Designing a nanobody against DprA-like DNA processing chain A

The target is DprA-like DNA processing chain A: MTHRVLITGSRDWTDRHAVGLALQSELEKHGEILILNGMCERGADLHAHEYYLMHGSKWVREKEFPADWSRDCTSSCYHKPRYRNGERYCPLAGHLRNQAMVDFGADVCLAFPLEDSRGTYDCMKRAKKAKIPVRNLGFGGERCQPRLNYHSMPHRGCILR

The starting nanobody, numbered sequentially along its chain: QWQLVESGGGLVQAGGSLRLSCTASGRGFGRFPMGWYRQTAGNEREWVAFILPDGRTKYADSVKGRFTISRDNAKNTVYLQMNSLKPEDTAVYYCARILLLGRGDPVPYYWGQGTPVTVSS

Predicted structure:
């Protein structure tokens, strides 16, 4: 049975090895994973996507959930549309994307927040409300321990196993 | 926990061939990329080749056309066929489970004990 892994994290997350090792740990434990990825162009989402590009197989797949920043705000959207460089965008698109990932369903949420990562904490809160186990692997989260033979691992964002 | 055991090293004359083997004692062997590294005295380990779960391979320039990496997932084993050996191929060869991210270099994080290879002129 495919183990669904929801990735959320700061767009400023720099420790790509922490993200990759966390995903490999889930693969090792469960044998087959589906990565749910919000597809931010940088940070933890990018690092998870890079893992998929190199490790993708019948055992490692990815489902993309990009935010629709150009969506029309309906009467149920309590925010007016905003503009950037003359182009209209909906300020709620990121939150809607986070809810869509949670609504799809996941067996675990791996979170990589930095200290003030509003979008990441929003996704973590939605996952908790949906009773998806959340593992915080970033700021304020689980402590890492170097594993044997990890001579090139960064000091930040190690995998706990 | 993964343990990796290399074998097949030895002494060979230049122009000869050797086949190295590495057997893994970990779950899900076929799901992970594997690589070979080598180390000469006084130097850091250098990457030689990797093989992905889907069979894609890549080689260091110094061994392209001479070395072939392969795997047998039923036997939890990765191989390095080394042909046309040169004295500069003399090293201790290590098997590794690796992590690849984008265009970055492969990152090893489980190592074997190594198997020595000596190529005499």
């Amino acid at each position: 049975m495919t183990h669904r892994v929801l990735i959320t994290g700061s767009r400023d997350w720099t420790d790509r090895h922490a993200v990759g090792l966390a995903l490999q740990s889930e693969l090792e434990k469960h044998g087959e994973i589906l990565i749910l990825n919000g597809m931010c162009e940088r940070g933890a989402d990018l690092h998870a996507h890079e893992y998929y590009l190199m490790h993708g197989s019948k055992w490692v797949r990815e489902k993309e959930f990009p935010a629709d920043w150009s969506r029309d705000c309906t009467s149920s959207c309590y925010h007016k549309p905003r503009y950037r460089n003359g182009e209209r965008y909906c300020p709620l698109a990121g939150h809607l994307r986070n809810q869509a990932m949670v609504d799809f369903g996941a067996d675990v949420c791996l979170a990589f927040p930095l200290e003030d990562s509003r979008g990441t904490y929003d996704c973590m809160k939605r996952a908790k409300k949906a009773k998806i186990p959340v593992r915080n692997l970033g700021f304020g989260g689980e402590r890492c321990q170097p594993r044997l033979n990890y001579h090139s691992m960064p000091h930040r964002g190690c995998i706990l196993r | 926990q993964w343990q990796l055991v290399e074998s097949g090293g030895g002494l060979v004359q230049a122009g000869g061939s050797l086949r190295l083997s590495c057997t893994a004692s970990g779950r899900g062997f076929g799901r992970f990329p594997m690589g070979w590294y080598r180390q000469t005295a006084g130097n850091e380990r250098e990457w030689v080749a990797f093989i992905l779960p889907d069979g894609r391979t890549k080689y260091a320039d110094s061994v392209k056309g001479r070395f072939t990496i392969s795997r047998d997932n039923a036997k939890n084993t990765v191989y390095l066929q080394m042909n046309s050996l040169k004295p500069e191929d003399t090293a201790v060869y290590y098997c590794a489970r690796i992590l690849l991210l984008g265009r970055g270099d492969p990152v090893p994080y489980y190592w074997g004990q190594g198997t020595p290879v000596t190529v005499s002129s």

All structures and binding changes here are computed predictions, not laboratory measurements.

Round 1. Problem: Binder L99, in CDR3, rests against target G20, L21, Q24 and Y51. What happens to affinity with L99→N? Solution: Predicted affinity falls sharply, so the starting design remains the current lead. The variant cannot be placed reliably, probably because a polar amide suits this largely nonpolar patch poorly.

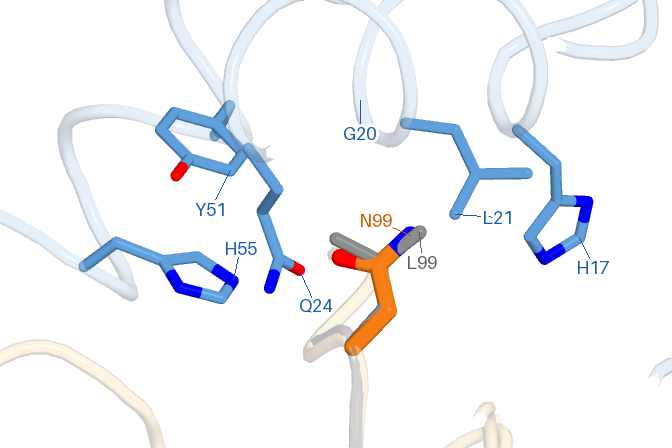
L99→N overlaid on the earlier pose near target G20, L21, Q24 and Y51, with the old side chain gray, the new orange and the target blue. These views use one predicted model apiece and draw its polar contacts as dashes; the description keeps to bonds found in a majority of the models.

Round 2. Problem: In CDR1, binder R31 touches target L27, G31 and W59 and hydrogen-bonds to the G31 backbone. Should we expect R31→H to improve the binder? Solution: No, expect a steep decline. No dependable binding position emerges; histidine may lack the reach of arginine.

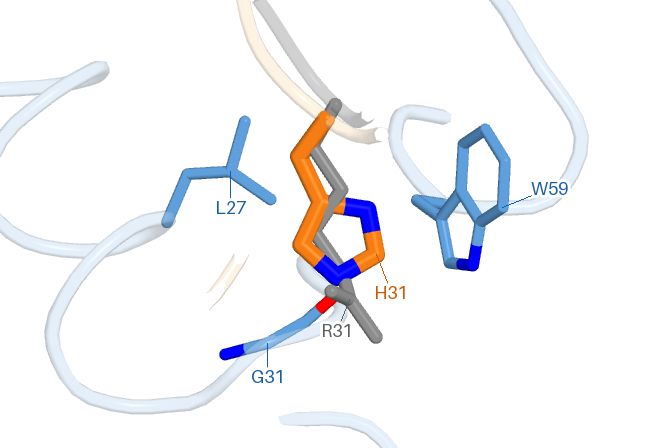
R31→H beside target L27, G31 and W59.

Round 3. Problem: Binder L52, in CDR2, only grazes target M54. Is the L52→N variant a stronger binder than the current lead? Solution: Yes, it is predicted to be far stronger and takes the lead. The binder shifts, and its N52 hydrogen-bonds to the backbone of target M54, apparently putting an underused position to work.

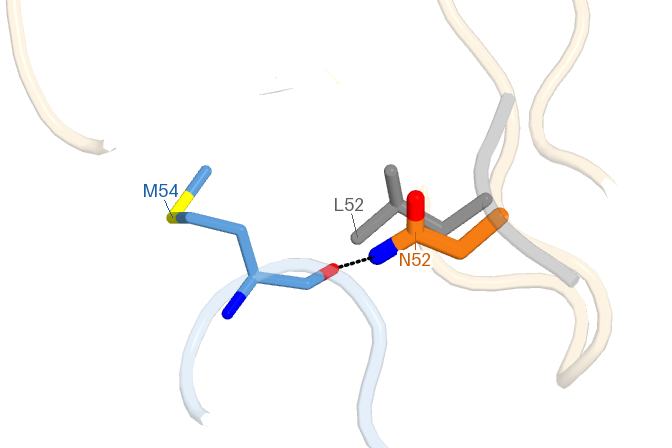
L52→N beside target M54.

Round 4. Problem: In CDR3, binder L100 lies against target M54 and H55, its backbone hydrogen-bonding to H55, while binder G102 brushes M54. Does L100→F with G102→S enhance binding? Solution: No, it greatly reduces predicted binding. Placement becomes uncertain. Either the ring's bulk or the loss of glycine's flexibility could disturb the loop.

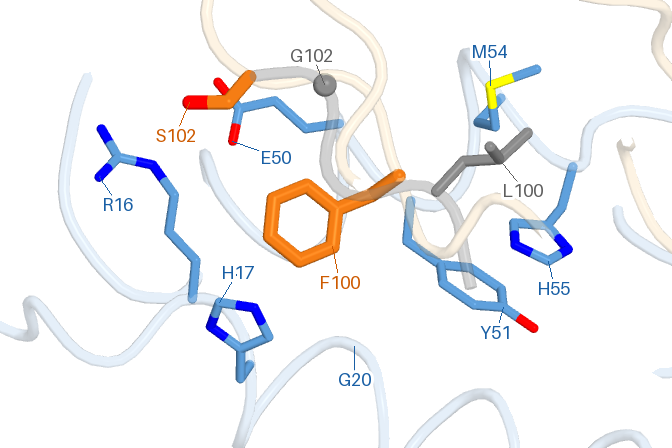
L100→F and G102→S near target E50, M54 and H55.

Round 5. Problem: Binder R31 contacts target G31 and W59, and R97 in CDR3 forms a salt bridge with target E28. Is binding preserved, improved or reduced following R31→F and R97→E? Solution: Modelled binding is much reduced, with no trustworthy pose. Glutamate would probably repel target E28, though either swap could be responsible.

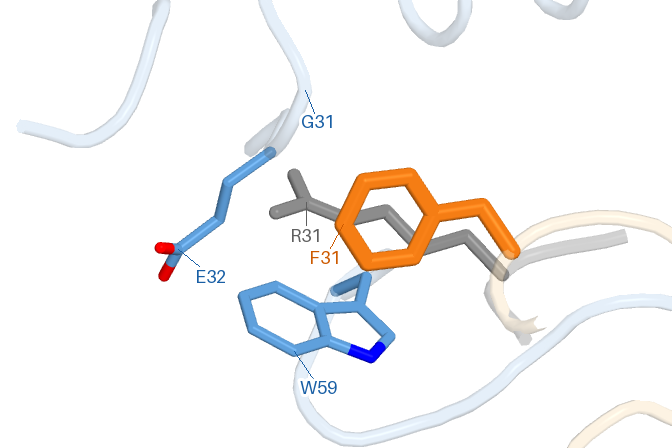
R31→F overlaid on the earlier pose near target G31 and W59.

Round 6. Problem: Binder V107, in CDR3, leans on target H17. What happens to affinity when V107→E is introduced? Solution: Computed affinity drops steeply. The glutamate still touches H17 and gains a salt bridge with target R156, while binder L99 loses target Q24. In this setting, the new charge pair may not repay the cost of shedding water.

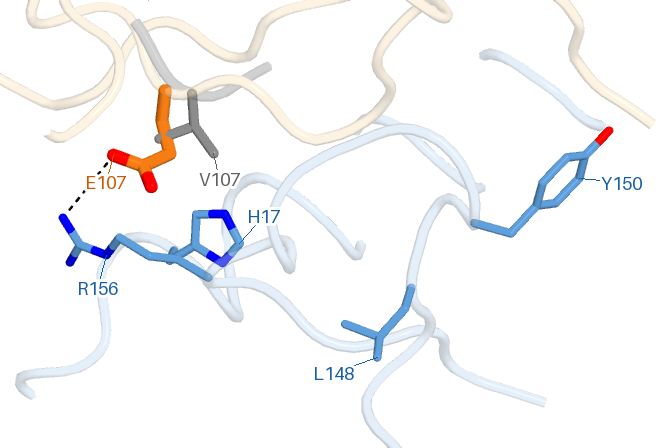
V107→E near target H17 and R156.

Round 7. Problem: Binder R31 lies along target W59 and hydrogen-bonds to the backbone of target G31. If we introduce R31→V, should the binder improve? Solution: No, expect a large decline. The complex is no longer convincingly modelled, plausibly because valine's short side chain cannot supply that bond.

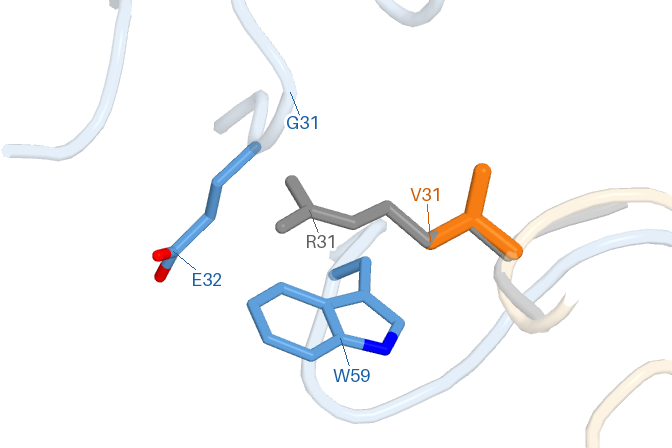
R31→V overlaid on the earlier pose near target G31 and W59.

Round 8. Problem: Binder R31 meets target G31 and W59, while binder L99 covers target G20, L21, Q24 and Y51. Is a variant with R31→F and L99→H stronger than the current lead? Solution: No, it is predicted to be far weaker. It finds no clear placement, perhaps because phenylalanine forfeits a hydrogen bond, histidine fits the leucine's patch badly, or both.

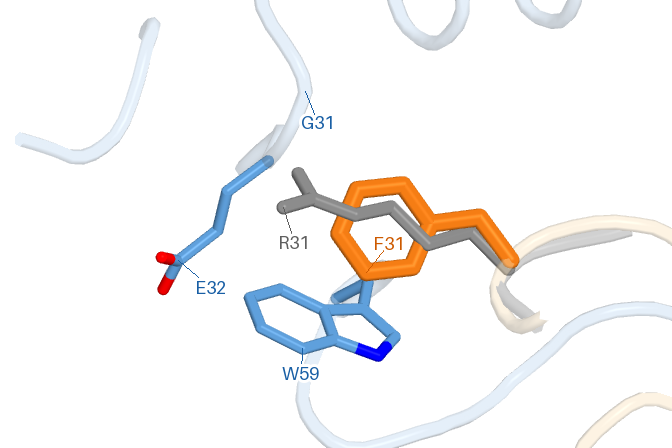
R31→F superimposed on the earlier pose by target G31, E32 and W59.

Round 9. Problem: Binder V107 sits against target H17. Does V107→G enhance binding? Solution: No, expected binding drops heavily, and the pose is uncertain. Removing the side chain probably sacrifices the H17 contact and loosens CDR3.

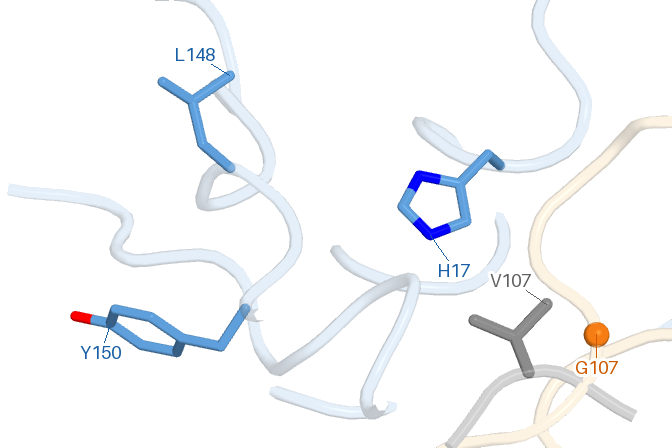
V107→G near target H17, L148 and Y150.

Round 10. Problem: Binder R31 touches target G31 and W59, and binder V107 touches target H17. Is binding preserved, improved or reduced following R31→Y and V107→Q? Solution: It is greatly reduced in the prediction. There is no reliable structure to inspect; losing arginine is a plausible cause, but glutamine's share is unknown.

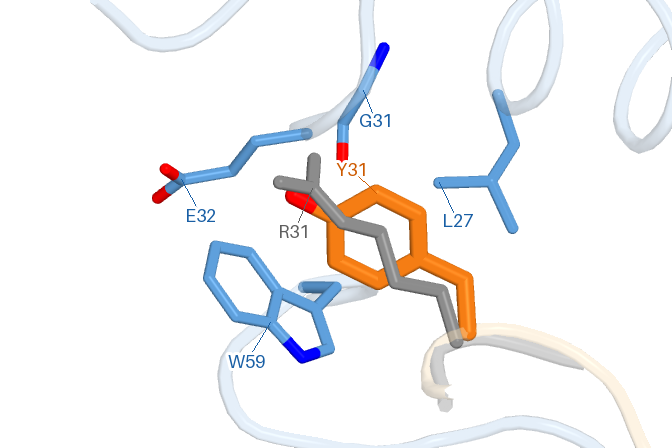
R31→Y overlaid on the earlier pose near target L27, G31 and W59.

Round 11. Problem: Binder P53, in CDR2, has no consistent target contact, and binder G102 skims target M54. What happens to affinity with P53→A and G102→Y? Solution: Predicted affinity rises, and both swaps join the current lead. Binder Y102 settles against target E50, L53 and M54, and its backbone hydrogen-bonds to target R16. That added packing may explain the gain, although the alanine, still without a steady partner, could help by relaxing CDR2.

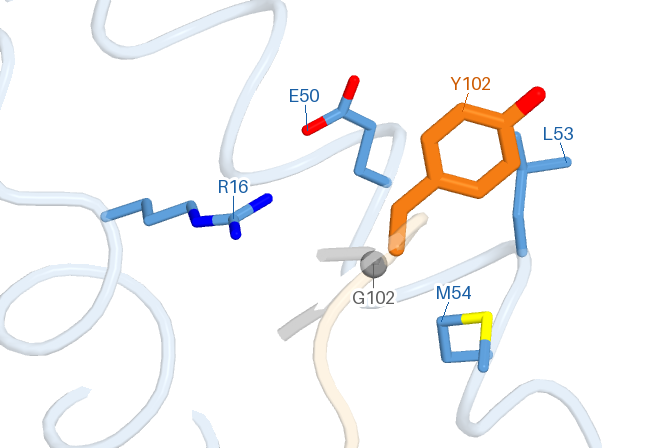
G102→Y among target R16, E50, L53 and M54.

Round 12. Problem: Binder V107 contacts target H17, while Y109 in CDR3 touches target L21, R147 and I159 and hydrogen-bonds to Q24. Should we expect improvement from V107→E with Y109→Q? Solution: Yes, improvement is expected, and this becomes the current lead. In a shifted pose, binder E107 forms a salt bridge with target R16 and a hydrogen bond with H17, while binder Q109 keeps target L21 and Q24. Since V107→E alone fares badly in round 6, its value seems to depend on Q109, the round 11 swaps, or both.

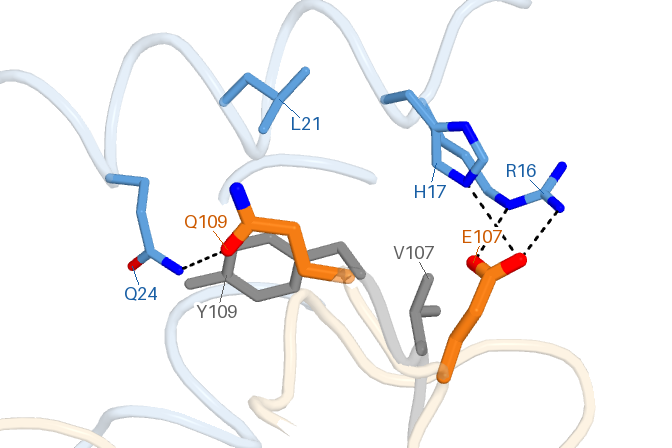
V107→E and Y109→Q near target R16, H17, L21 and Q24, with the old binder overlaid on the new pose.

Round 13. Problem: Binder P33, in CDR1, nestles against target M54 and H55. Is the P33→D variant stronger than the current lead? Solution: No, it is modelled as far weaker. Aspartate hydrogen-bonds to H55 but leaves M54, and as the binder shifts, its L101 loses a backbone hydrogen bond with target E50. One new polar contact apparently cannot offset these losses.

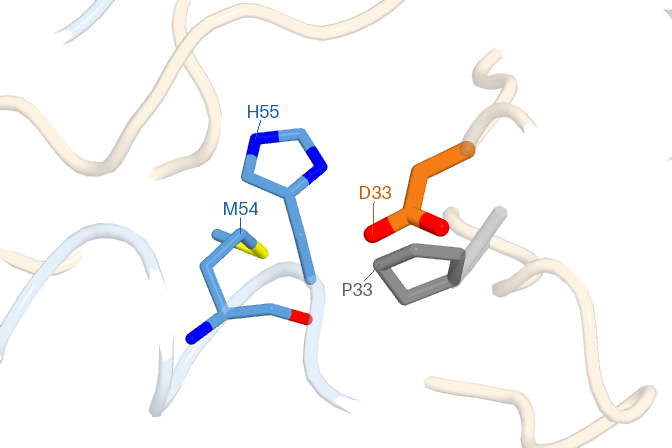
P33→D beside target M54 and H55.

Round 14. Problem: Does P33→I, a nonpolar swap of the same binder proline facing target M54 and H55, enhance binding? Solution: No, it sharply reduces computed binding. Isoleucine keeps both contacts, yet backbone hydrogen bonds from binder I98 to target H55 and binder L101 to target E50 disappear. Proline's compact ring may help CDR3 sit properly.

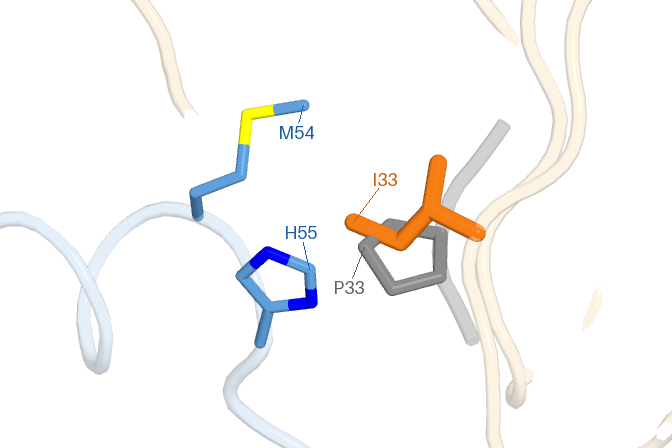
P33→I beside target M54 and H55.

Round 15. Problem: Binder R31 engages target G31 and W59, while D54 in CDR2 touches target S57 and hydrogen-bonds to the backbone of target K58. Is binding preserved, improved or reduced following R31→N and D54→G? Solution: Predicted binding is much reduced. Asparagine retains the hydrogen bond to target G31, but glycine makes no lasting contact. The pose moves, and binder P33, F50 and I98 lose target M54, suggesting that one or both original residues steady the binder.

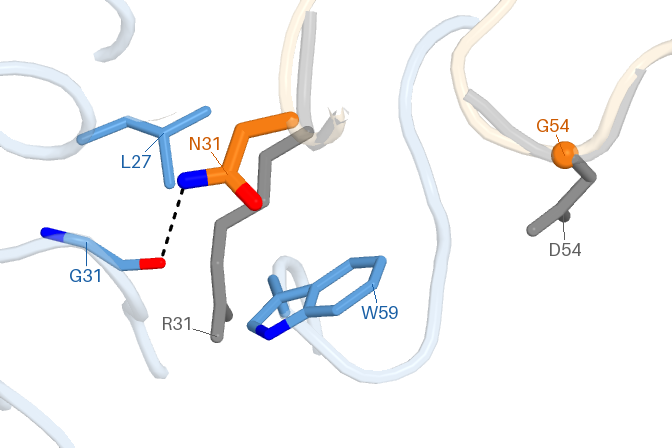
R31→N and D54→G with target L27, G31 and W59, the old binder overlaid on the new pose.

Round 16. Problem: In CDR2, binder A53 lightly touches target S57 and W59, and binder K58 just reaches target M54. What happens to affinity with A53→R and K58→S? Solution: Expected affinity plunges, leaving no credible pose. Arginine might crowd the target loop, but such faint contacts do not explain the result.

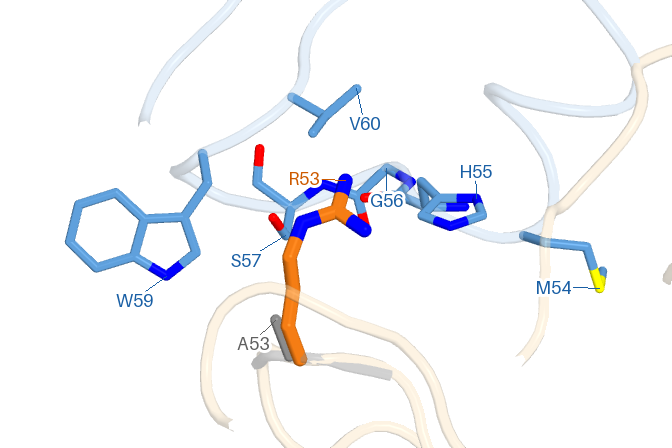
A53→R overlaid on the earlier pose near target G56, S57 and W59.

Round 17. Problem: Binder R31 contacts target G31 and W59, and binder Y102 now rests on target R16. Should R31→H with Y102→S improve the binder? Solution: No, expect a large decline. Histidine keeps arginine's contacts here and serine hydrogen-bonds to R16, while binder P33 loses target M54. The smaller side chains may bury less surface, though the contacts hardly account for so large a fall.

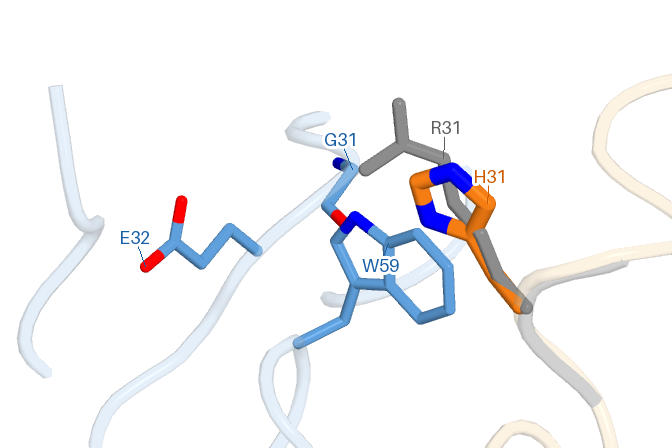
R31→H beside target G31, E32 and W59.

Round 18. Problem: Binder L100 touches target R16 and E50, and binder E107 pairs with target R16 and H17. Is a variant with L100→H and E107→K stronger than the current lead? Solution: No, it is predicted to be far weaker. Histidine keeps only R16, lysine finds no stable partner, and binder L101 loses its backbone bond to target E50. Repulsion between lysine and R16 is a likely contributor, though neither swap is tested alone.

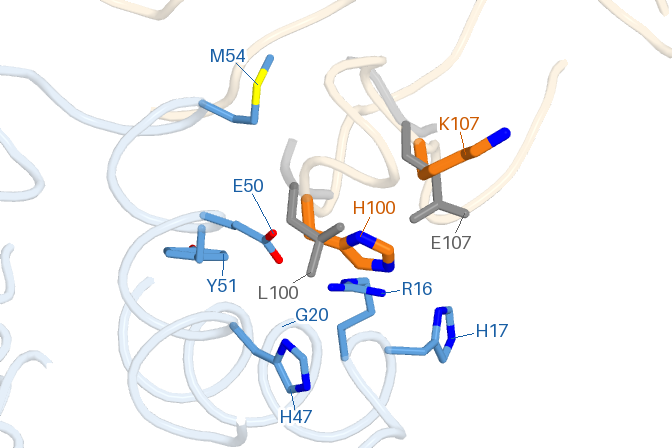
L100→H and E107→K near target R16, H17 and E50.

The best design is the round 12 variant, which carries L52→N, P53→A, G102→Y, V107→E and Y109→Q and is predicted to bind far better than the start: QWQLVESGGGLVQAGGSLRLSCTASGRGFGRFPMGWYRQTAGNEREWVAFINADGRTKYADSVKGRFTISRDNAKNTVYLQMNSLKPEDTAVYYCARILLLYRGDPEPQYWGQGTPVTVSS

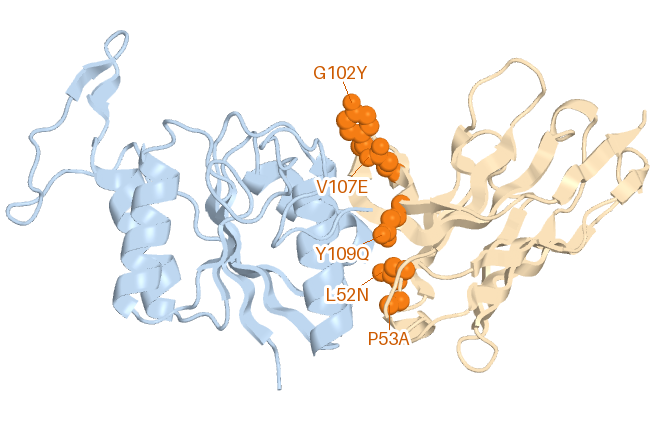
The final complex, with the target pale blue, the binder pale orange and side chains that differ from the start as orange spheres.

Against this target, the predictions favor nonpolar packing on its helices, bordered by well-placed polar groups. In the binder's CDR1, they favor a long arginine at 31 for target G31 and W59, and a compact proline at 33 for target M54 and H55. In CDR2, they favor asparagine over leucine at 52; in the best design, binder N52 and D54 hydrogen-bond to the backbone of a target loop, with a small alanine between them.

In CDR3, the favored design pairs R97 with target E28, sets leucines at 99 to 101 against the helices, and rests Y102 on target R16. Glutamate at 107 suits target R16 and H17, but is favored only in the combination that includes binder Q109, A53 and Y102.

The predictions argue against replacing binder R31 or P33, making position 99 polar, or stripping 107 to glycine. Reversing the charge of binder R97 or E107 also looks unfavorable, though that evidence comes from paired swaps. An extra hydrogen bond or salt bridge is not enough by itself: the surrounding interface has to accommodate it.